The surface this nanobody covered on dephospho-CoA kinase from Sebaldella had two main parts. Helices bearing hydrophobic and charged side chains met the binder's CDR3 loop, while a more polar helix and the loop after it lay against CDR2 and the framework.

Target sequence: MVLGITGGIATGKTAVSNILQEMGFDIIDMDIISREVIKLPEIIEMLTKEFGTDILNNGGIDRKKLRNAVFDSREKVDRLDSIMHPAIIKISKEKIKELKDMKKKLIVVVIPLLFEVNLEYLADKILLVAASREKQTERIIKRDNTNRTDAENIINSQMSLDEKRKKSDYIIENNGNLSELRRKVLEFLNNLNYTGENI

Starting nanobody: QVQLQESGGGLVQAGGSLRLSCAASGSIFTIDGVGWYRQAPGKQRELLASINSRGETVYADSVKDRFTISRDNAKNTVYLQINSLKPEDTAVYYCNSLIVTLFGFTVHYWGQGTQVTVSS

Folding the sequences together gives this model.
């Protein structure tokens, strides 16, 4: 089974994937893949051809310089996405196939913007890591050293968690501490009959 | 290319009102935030209000009783109604579109700004 894990800003999606990794599951994480993809010679060549050599530092893509290169144009953001998105999906599908060929019973794929970019088709089931709006707000204020207005603005820039709850097969509400979250992850796996060995 | 054009600023007496407009071209009203900021001389730029594609709003506490943000999707325009103006509201007012890439970049696209001057 391919389990897609998604969430919202500051809901603790990374904490859930870390718990699953500690339990012995292989994690396919699209954020990690995106950082790997940007290092591929063919991707560096495509990005450099599109945005110029000013995005480079020591032969690799500098994230700040790349951001600055697309800063003033939606068309440039779209071109960046058109280069990166297909490569990320291709590598993600290859990794899923590798784990299927290894006969893994549970394949975990972490997909941060699963619904926003219409990636539901990659997964058989979707787990949402959610939190209350108050918990999201508190976590963003602390993480970014910002205020409530800015934190709420960022939350509102994404698809609502309530809409994501309606579209997800399973939900873990992460409103407590790490010990409580670990218990909820274990309960989730027990309800799916995926416990014990690295499957 | 997204272009943001602010209008509606000017000189106004204390207690007066203005309606600021932010007209946008391109696909500005996706999942991204659209908001109004201001910057007074010698101060940092501050978020006043924002509105998303679903019509959900956020207001800074300092202005929530006096300012109203709204959007007209047919015109690709966001408005800021600013009422009961005080001399401390004197600033350059900026429209902002928040562009979020699929790769973790948050990009702010700013308009040129419109001056609001409130005389006592």

Residues are numbered sequentially along each chain, without an antibody numbering scheme. Every structure and binding effect described here was computed rather than measured. Each variant was made from the parent sequence, meaning the best design up to that point.

## Variant 1: Arg54Lys and Phe103Met

In CDR2, Arg54 hydrogen-bonded to the backbone of target Gln158, while Phe103 in CDR3 rested against target Leu80 and Met84. Once Arg54Lys and Phe103Met were introduced, the predicted interaction weakened.

Lys54 lost the hydrogen bond and lay against target Met159. Met103 kept its predecessor's partners and added target Ile38, Arg63 and Leu66. The lost bond may have mattered, but neither substitution was tested alone.

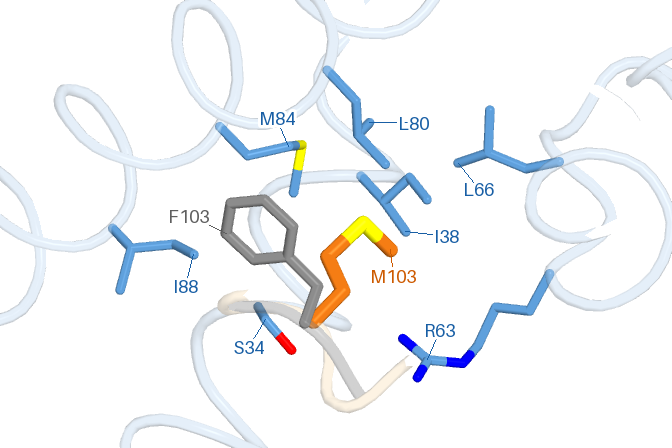
Phe103Met near target Ile38, Leu66, Leu80 and Met84, with the old side chain gray, the new one orange and target residues blue. Only one of the repeated predictions is pictured each time, with dashes for its possible hydrogen bonds; some don't hold up in repeat predictions, and the text doesn't count them.

## Variant 2: Ile31Lys

Ile31, in CDR1, had no steady contact with the target. The computed effect of Ile31Lys was stronger binding, and it entered the parent sequence.

Lys31 sat near target Arg74, another positive charge, so the contacts do not explain the gain.

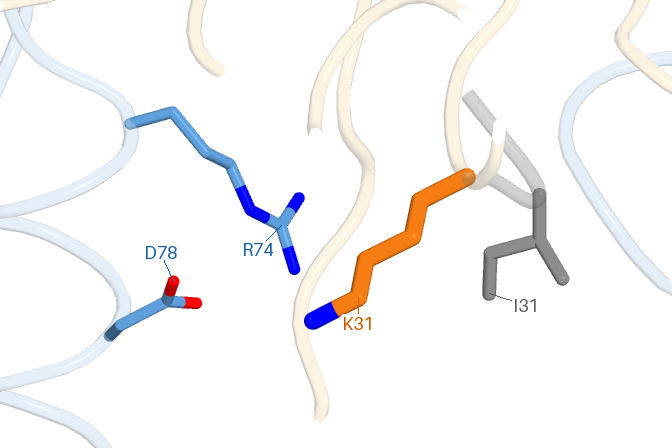
Ile31Lys near target Arg74 and Asp78, with the old binder laid onto the new pose.

## Variant 3: Arg54His

The binder's Arg54 now hydrogen-bonded to the target backbone at Asn156 and Gln158. With Arg54His, the nanobody was predicted to bind worse.

His54 instead touched target Glu116 and Met159. Perhaps this small, polar ring packed too weakly to repay the lost bonds.

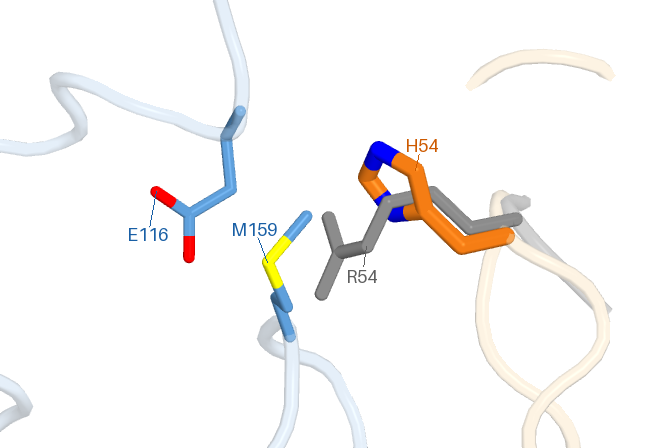
Arg54His beside target Glu116 and Met159, with the old binder overlaid on the new pose.

## Variant 4: Leu98Asp

Leu98, early in CDR3, leaned on target Ile154. Once Leu98Asp was introduced, the modelled interaction weakened sharply.

Asp98 found no stable partner, and binder Arg54 lost its bonds to the target backbone. A carboxylate is costly to pull out of water, and a hydrophobic neighbour probably offered nothing in return.

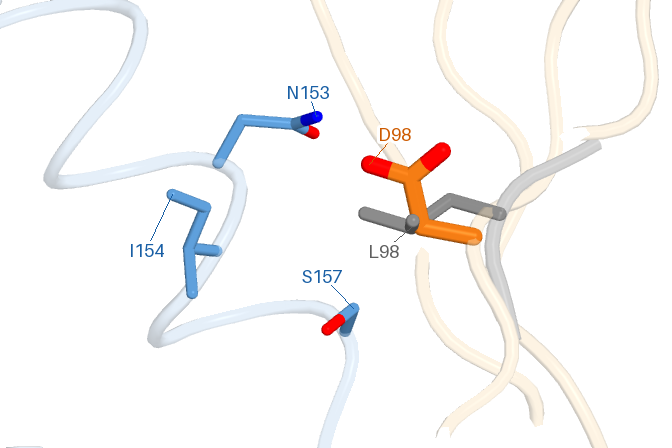
Leu98Asp with target Asn153, Ile154 and Ser157.

## Variant 5: Val58Asp

Val58 in CDR2 touched target Thr149 and Glu152. The expected effect of Val58Asp was weaker binding.

Asp58 formed a salt bridge with target Arg133 and met Asn156, but binder Ser50 and Asn52 lost hydrogen bonds. The new ion pair may not have covered the cost of partly burying a charge.

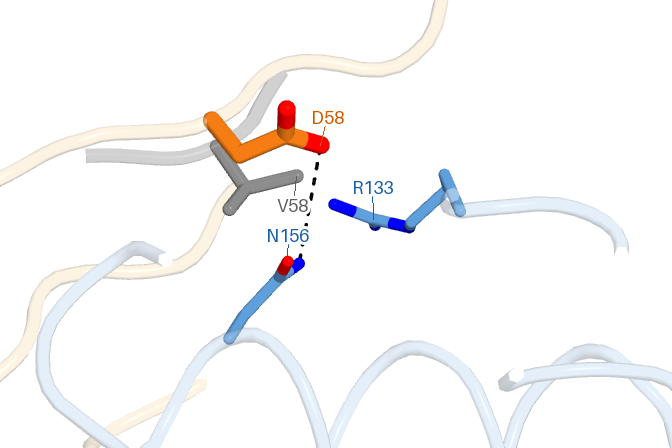
Val58Asp near target Arg133 and Asn156, with the old binder superimposed on the new pose.

## Variant 6: Ile99Gln

Ile99 in CDR3 lay against target Arg74. With Ile99Gln, the nanobody was predicted to bind about equally well, so the parent sequence stayed unchanged.

Gln99 kept that contact and reached target Val77, suggesting that this position could accept a polar group while preserving its packing.

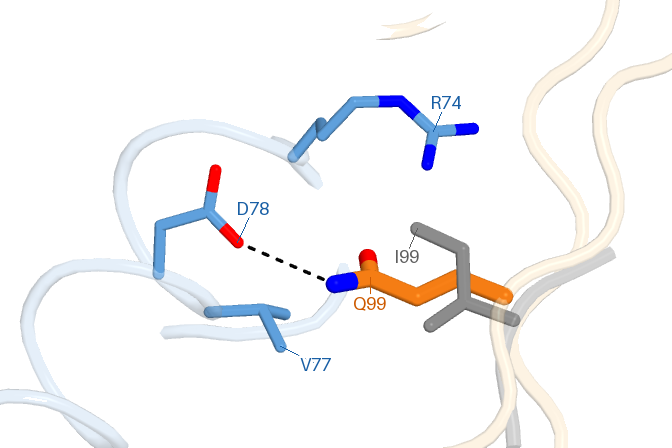
Ile99Gln with target Arg74, Val77 and Asp78.

## Variant 7: Arg54Ser

Arg54Ser shortened the binder side chain that bonded to the backbone of target Asn156 and Gln158. Once it was introduced, the predicted interaction weakened.

Ser54 hydrogen-bonded to target Glu163 instead, apparently too little compensation for giving up arginine's reach and bulk.

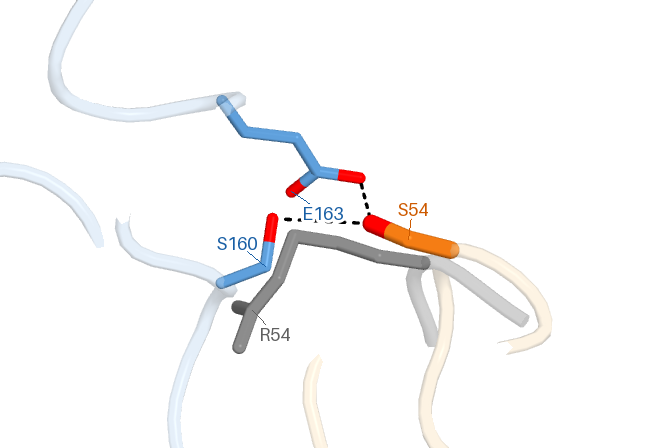
Arg54Ser near target Ser160 and Glu163, with the old binder laid onto the new pose.

## Variant 8: Val107Tyr

Val107 in CDR3 sat against target Phe71. The computed effect of Val107Tyr was much weaker binding.

Tyr107 touched target Arg67, Val70 and Val77 as well as Phe71, so contacts alone do not account for the drop. The large ring and its hydroxyl may have been awkward to accommodate.

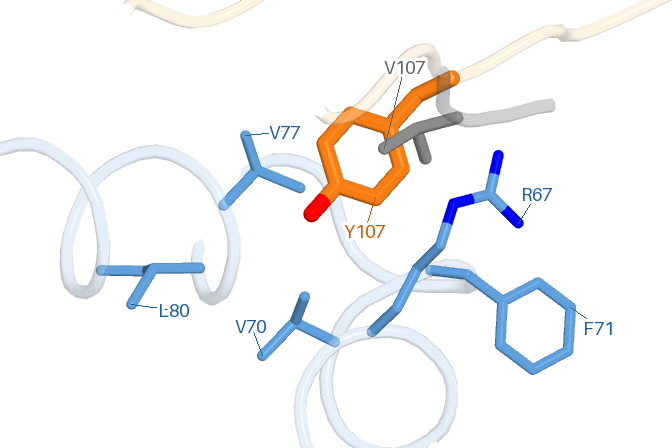
Val107Tyr among target Arg67, Val70, Phe71 and Val77.

## Variant 9: Val58Asn and Ile99Tyr

Binder Val58 touched target Thr149 and Glu152, and binder Ile99 touched target Arg74. With Val58Asn and Ile99Tyr, the nanobody was predicted to bind far better, and both joined the parent sequence.

Asn58 hydrogen-bonded to target Asn156. Tyr99 lay against target Arg74 and Val77 and hydrogen-bonded to Asp81. Elsewhere, binder Tyr37 gained a bond to target Asn153, and binder Lys31 no longer sat close to target Arg74. A neutral amide plausibly suited position 58 better than aspartate had, while tyrosine combined packing with a polar tip. Their separate contributions remained unknown.

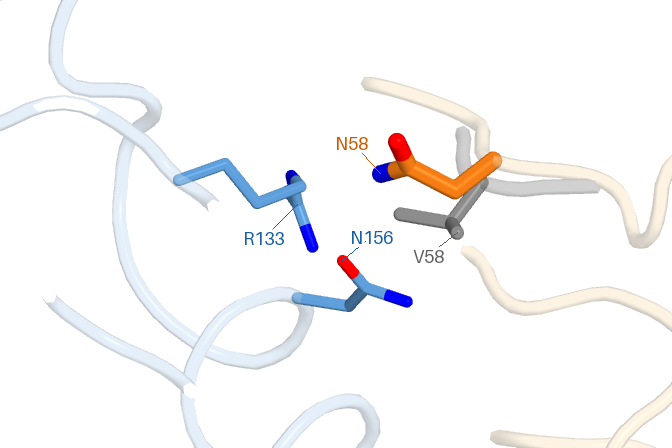
Val58Asn near target Arg133 and Asn156, with the old binder overlaid on the new pose.

## Variant 10: Tyr99Val, Phe103Ile and Phe105Gly

In CDR3, Tyr99 bonded to target Asp81, Phe103 touched target Leu80, Asp81 and Met84, and Phe105 nestled among target Arg63, Leu66, Arg67, Val70 and Leu80. Once Tyr99Val, Phe103Ile and Phe105Gly were introduced, the modelled interaction weakened greatly.

Val99 kept only target Arg74, and Gly105 merely grazed target Arg67, although Ile103 still made hydrophobic contacts. Removing so much aromatic surface at once was the likely cause.

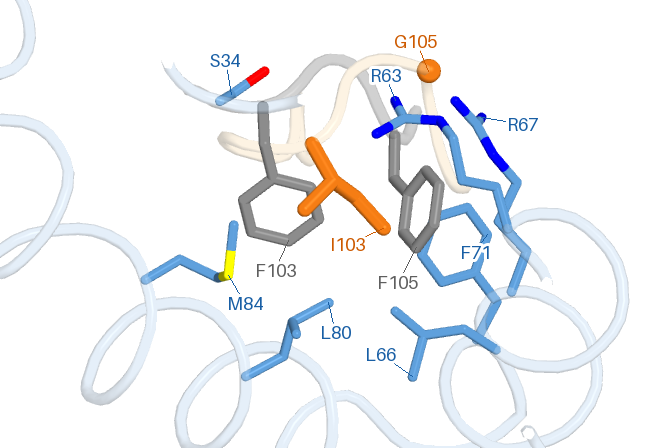
Phe103Ile and Phe105Gly with target Arg63, Arg67, Phe71, Leu80 and Met84.

## Variant 11: Gly33Ser and Glu56Gln

Gly33 in CDR1 only brushed target Ser157. Glu56 in CDR2 hydrogen-bonded to target Ser160, near the like charge of target Glu163. The predicted effect of Gly33Ser with Glu56Gln was weaker binding.

Ser33 pressed against Ser157, and Gln56 bonded to both Ser160 and Glu163. These contacts looked favorable and leave the result unexplained.

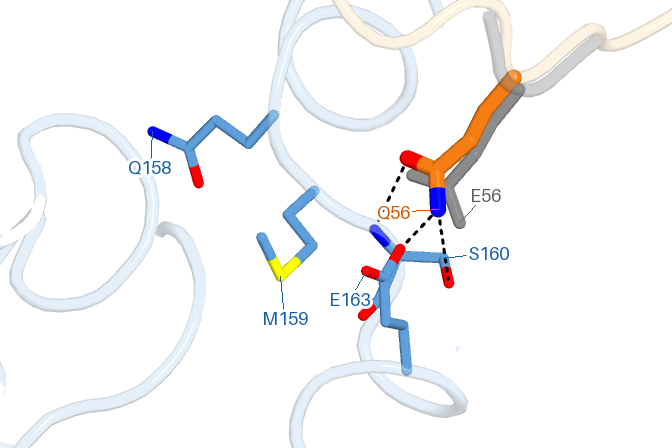
Glu56Gln with target Gln158, Met159, Ser160 and Glu163.

## Variant 12: Arg54Phe, Glu56Gln and Val107Ile

In this parent sequence, Arg54 bonded to the backbone of target Phe115 and touched Met159. Binder Glu56 held target Ser160 near Glu163, and binder Val107 met target Phe71 and Val77. With Arg54Phe, Glu56Gln and Val107Ile, the nanobody was expected to bind better, and all three were carried forward.

Phe54 lay against target Glu116 and Met159, Gln56 held Ser160 without the charge repulsion, and Ile107 kept valine's partners. A larger, more hydrophobic ring may have packed better than histidine had, though no substitution could be credited alone.

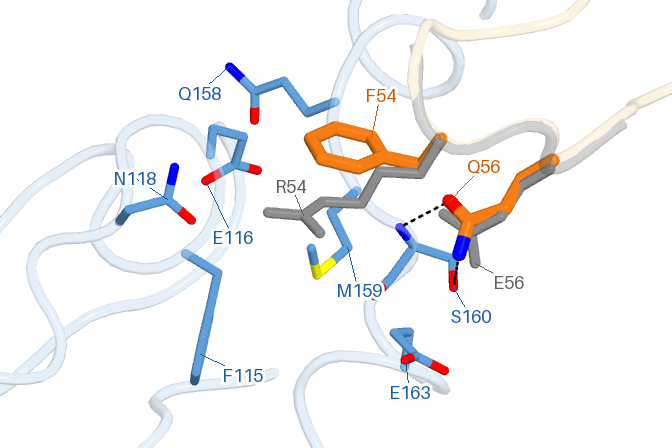
Glu56Gln and Arg54Phe with target Phe115, Glu116, Met159, Ser160 and Glu163.

## Variant 13: Asn52Lys, Tyr99Arg and Phe105Tyr

Asn52 in CDR2 bonded to the backbone of target Asn156 and Gln158. Binder Tyr99 spanned target Arg74, Val77 and Asp81, and binder Phe105 covered the patch around target Leu66. Once Asn52Lys, Tyr99Arg and Phe105Tyr were introduced, the predicted interaction weakened severely.

No reliable binding arrangement emerged, so there were no new contacts to interpret. Placing long, charged side chains at established contact points may have been disruptive.

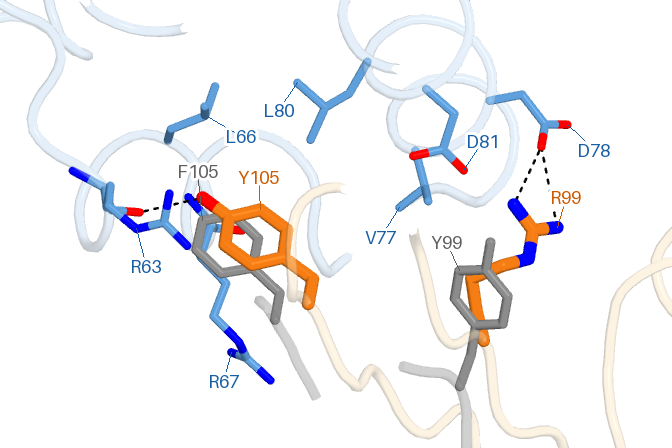
Phe105Tyr and Tyr99Arg with target Leu66, Arg67, Val77, Leu80 and Asp81.

## Variant 14: Ser50Pro, Phe105Lys and Tyr109Arg

Ser50 in CDR2 hydrogen-bonded to target Asn156. In CDR3, Phe105 occupied the target's Leu66 patch, and Tyr109 bonded to the backbone of target Phe71 and Arg74. The computed effect of Ser50Pro, Phe105Lys and Tyr109Arg was far weaker binding.

Pro50 touched Asn156 without the bond, Lys105 met only Phe71, and Arg109 just skimmed the target loop. Losses on both parts of the surface probably added up.

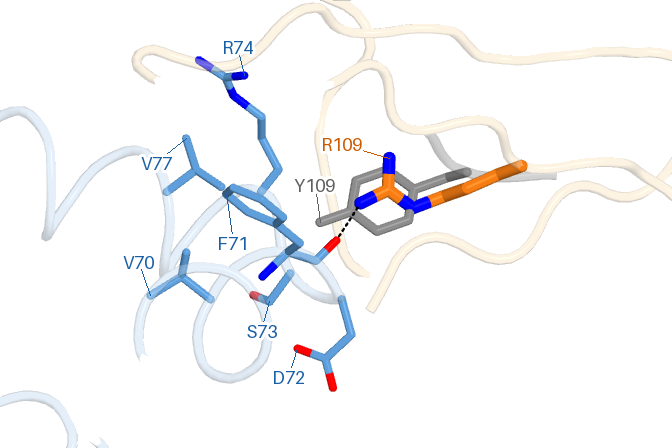
Tyr109Arg beside target Phe71, Asp72, Ser73 and Arg74.

## Variant 15: Phe103His and Phe105Pro

Binder Phe103 now touched target Ser34, Ile38, Arg63 and Met84, while binder Phe105 covered the neighbouring Leu66 patch. With Phe103His and Phe105Pro, the nanobody was predicted to bind far worse.

The pose shifted. His103 hydrogen-bonded to target Asp81, but Pro105 hardly reached target Arg67. Proline may have both vacated the patch and reshaped CDR3.

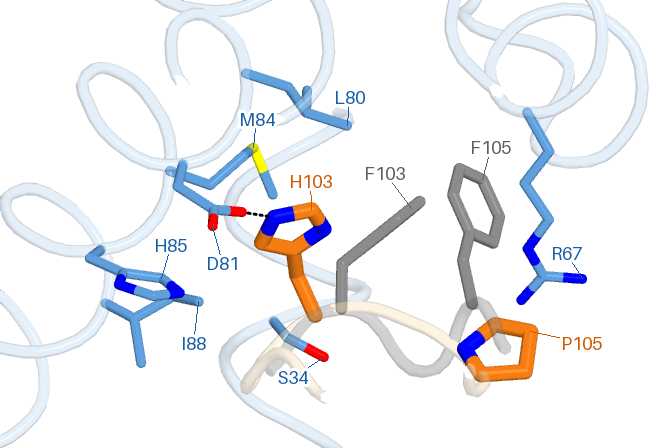
Phe103His and Phe105Pro with target Arg67, Leu80, Asp81 and Met84.

## Variant 16: Ser27Asn, Ser50Thr and Phe103Gln

Ser27 in CDR1 touched target Arg74 and bonded to Asp78. Binder Ser50 bonded to target Asn156, and binder Phe103 lay among target Ser34, Ile38, Arg63 and Met84. Once Ser27Asn, Ser50Thr and Phe103Gln were introduced, the modelled interaction remained about the same, and the parent sequence was kept.

Asn27 lost steady contact, Thr50 preserved the Asn156 bond, and Gln103 retained Met84 and a backbone bond to Arg63. The ring at position 103 thus seemed dispensable, unless another substitution masked its loss.

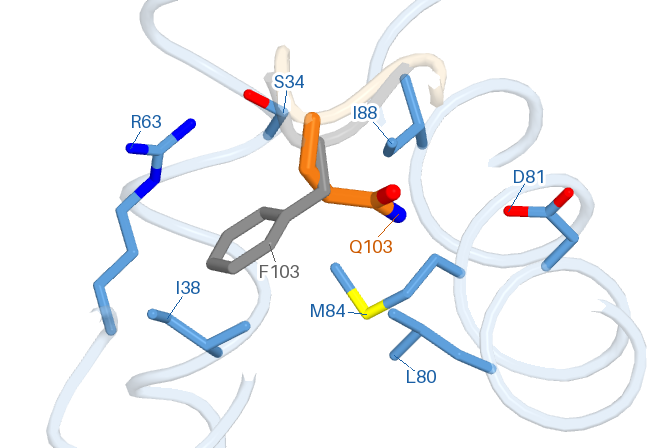
Phe103Gln with target Ser34, Ile38, Arg63 and Met84.

## The resulting design

The best design was variant 12, carrying Ile31Lys, Arg54Phe, Glu56Gln, Val58Asn, Ile99Tyr and Val107Ile. It was predicted to bind far better than the starting nanobody, with a confidently modelled interface.

Final sequence: QVQLQESGGGLVQAGGSLRLSCAASGSIFTKDGVGWYRQAPGKQRELLASINSFGQTNYADSVKDRFTISRDNAKNTVYLQINSLKPEDTAVYYCNSLYVTLFGFTIHYWGQGTQVTVSS

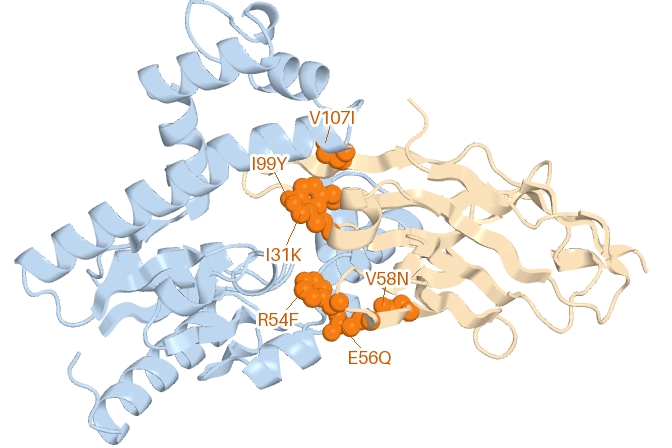
The final complex, with the target pale blue, the binder pale orange and side chains that differ from the start as orange spheres.

## What this target wants

In CDR3, the predictions favored aromatic and aliphatic side chains: Phe105 on the patch formed by target Leu66, Val70 and Leu80, Tyr99 reaching target Asp81, Leu98 against target Ile154, and Tyr109 along the loop at target Phe71. Binder position 107 suited valine or isoleucine, while 103 appeared more tolerant.

In CDR2, they favored neutral hydrogen-bonding side chains at positions 50, 52, 56 and 58, facing target Asn156 through Ser160. Position 54 fared best with a large residue, arginine or phenylalanine, near target Met159. Lysine at CDR1 position 31 helped for no evident reason.

The clearest things to avoid were aspartate at binder position 58 or 98, tyrosine at 107, and histidine or serine at 54. Replacing Phe105 also looked risky: it was never changed alone, but every variant lacking it was predicted to bind far worse.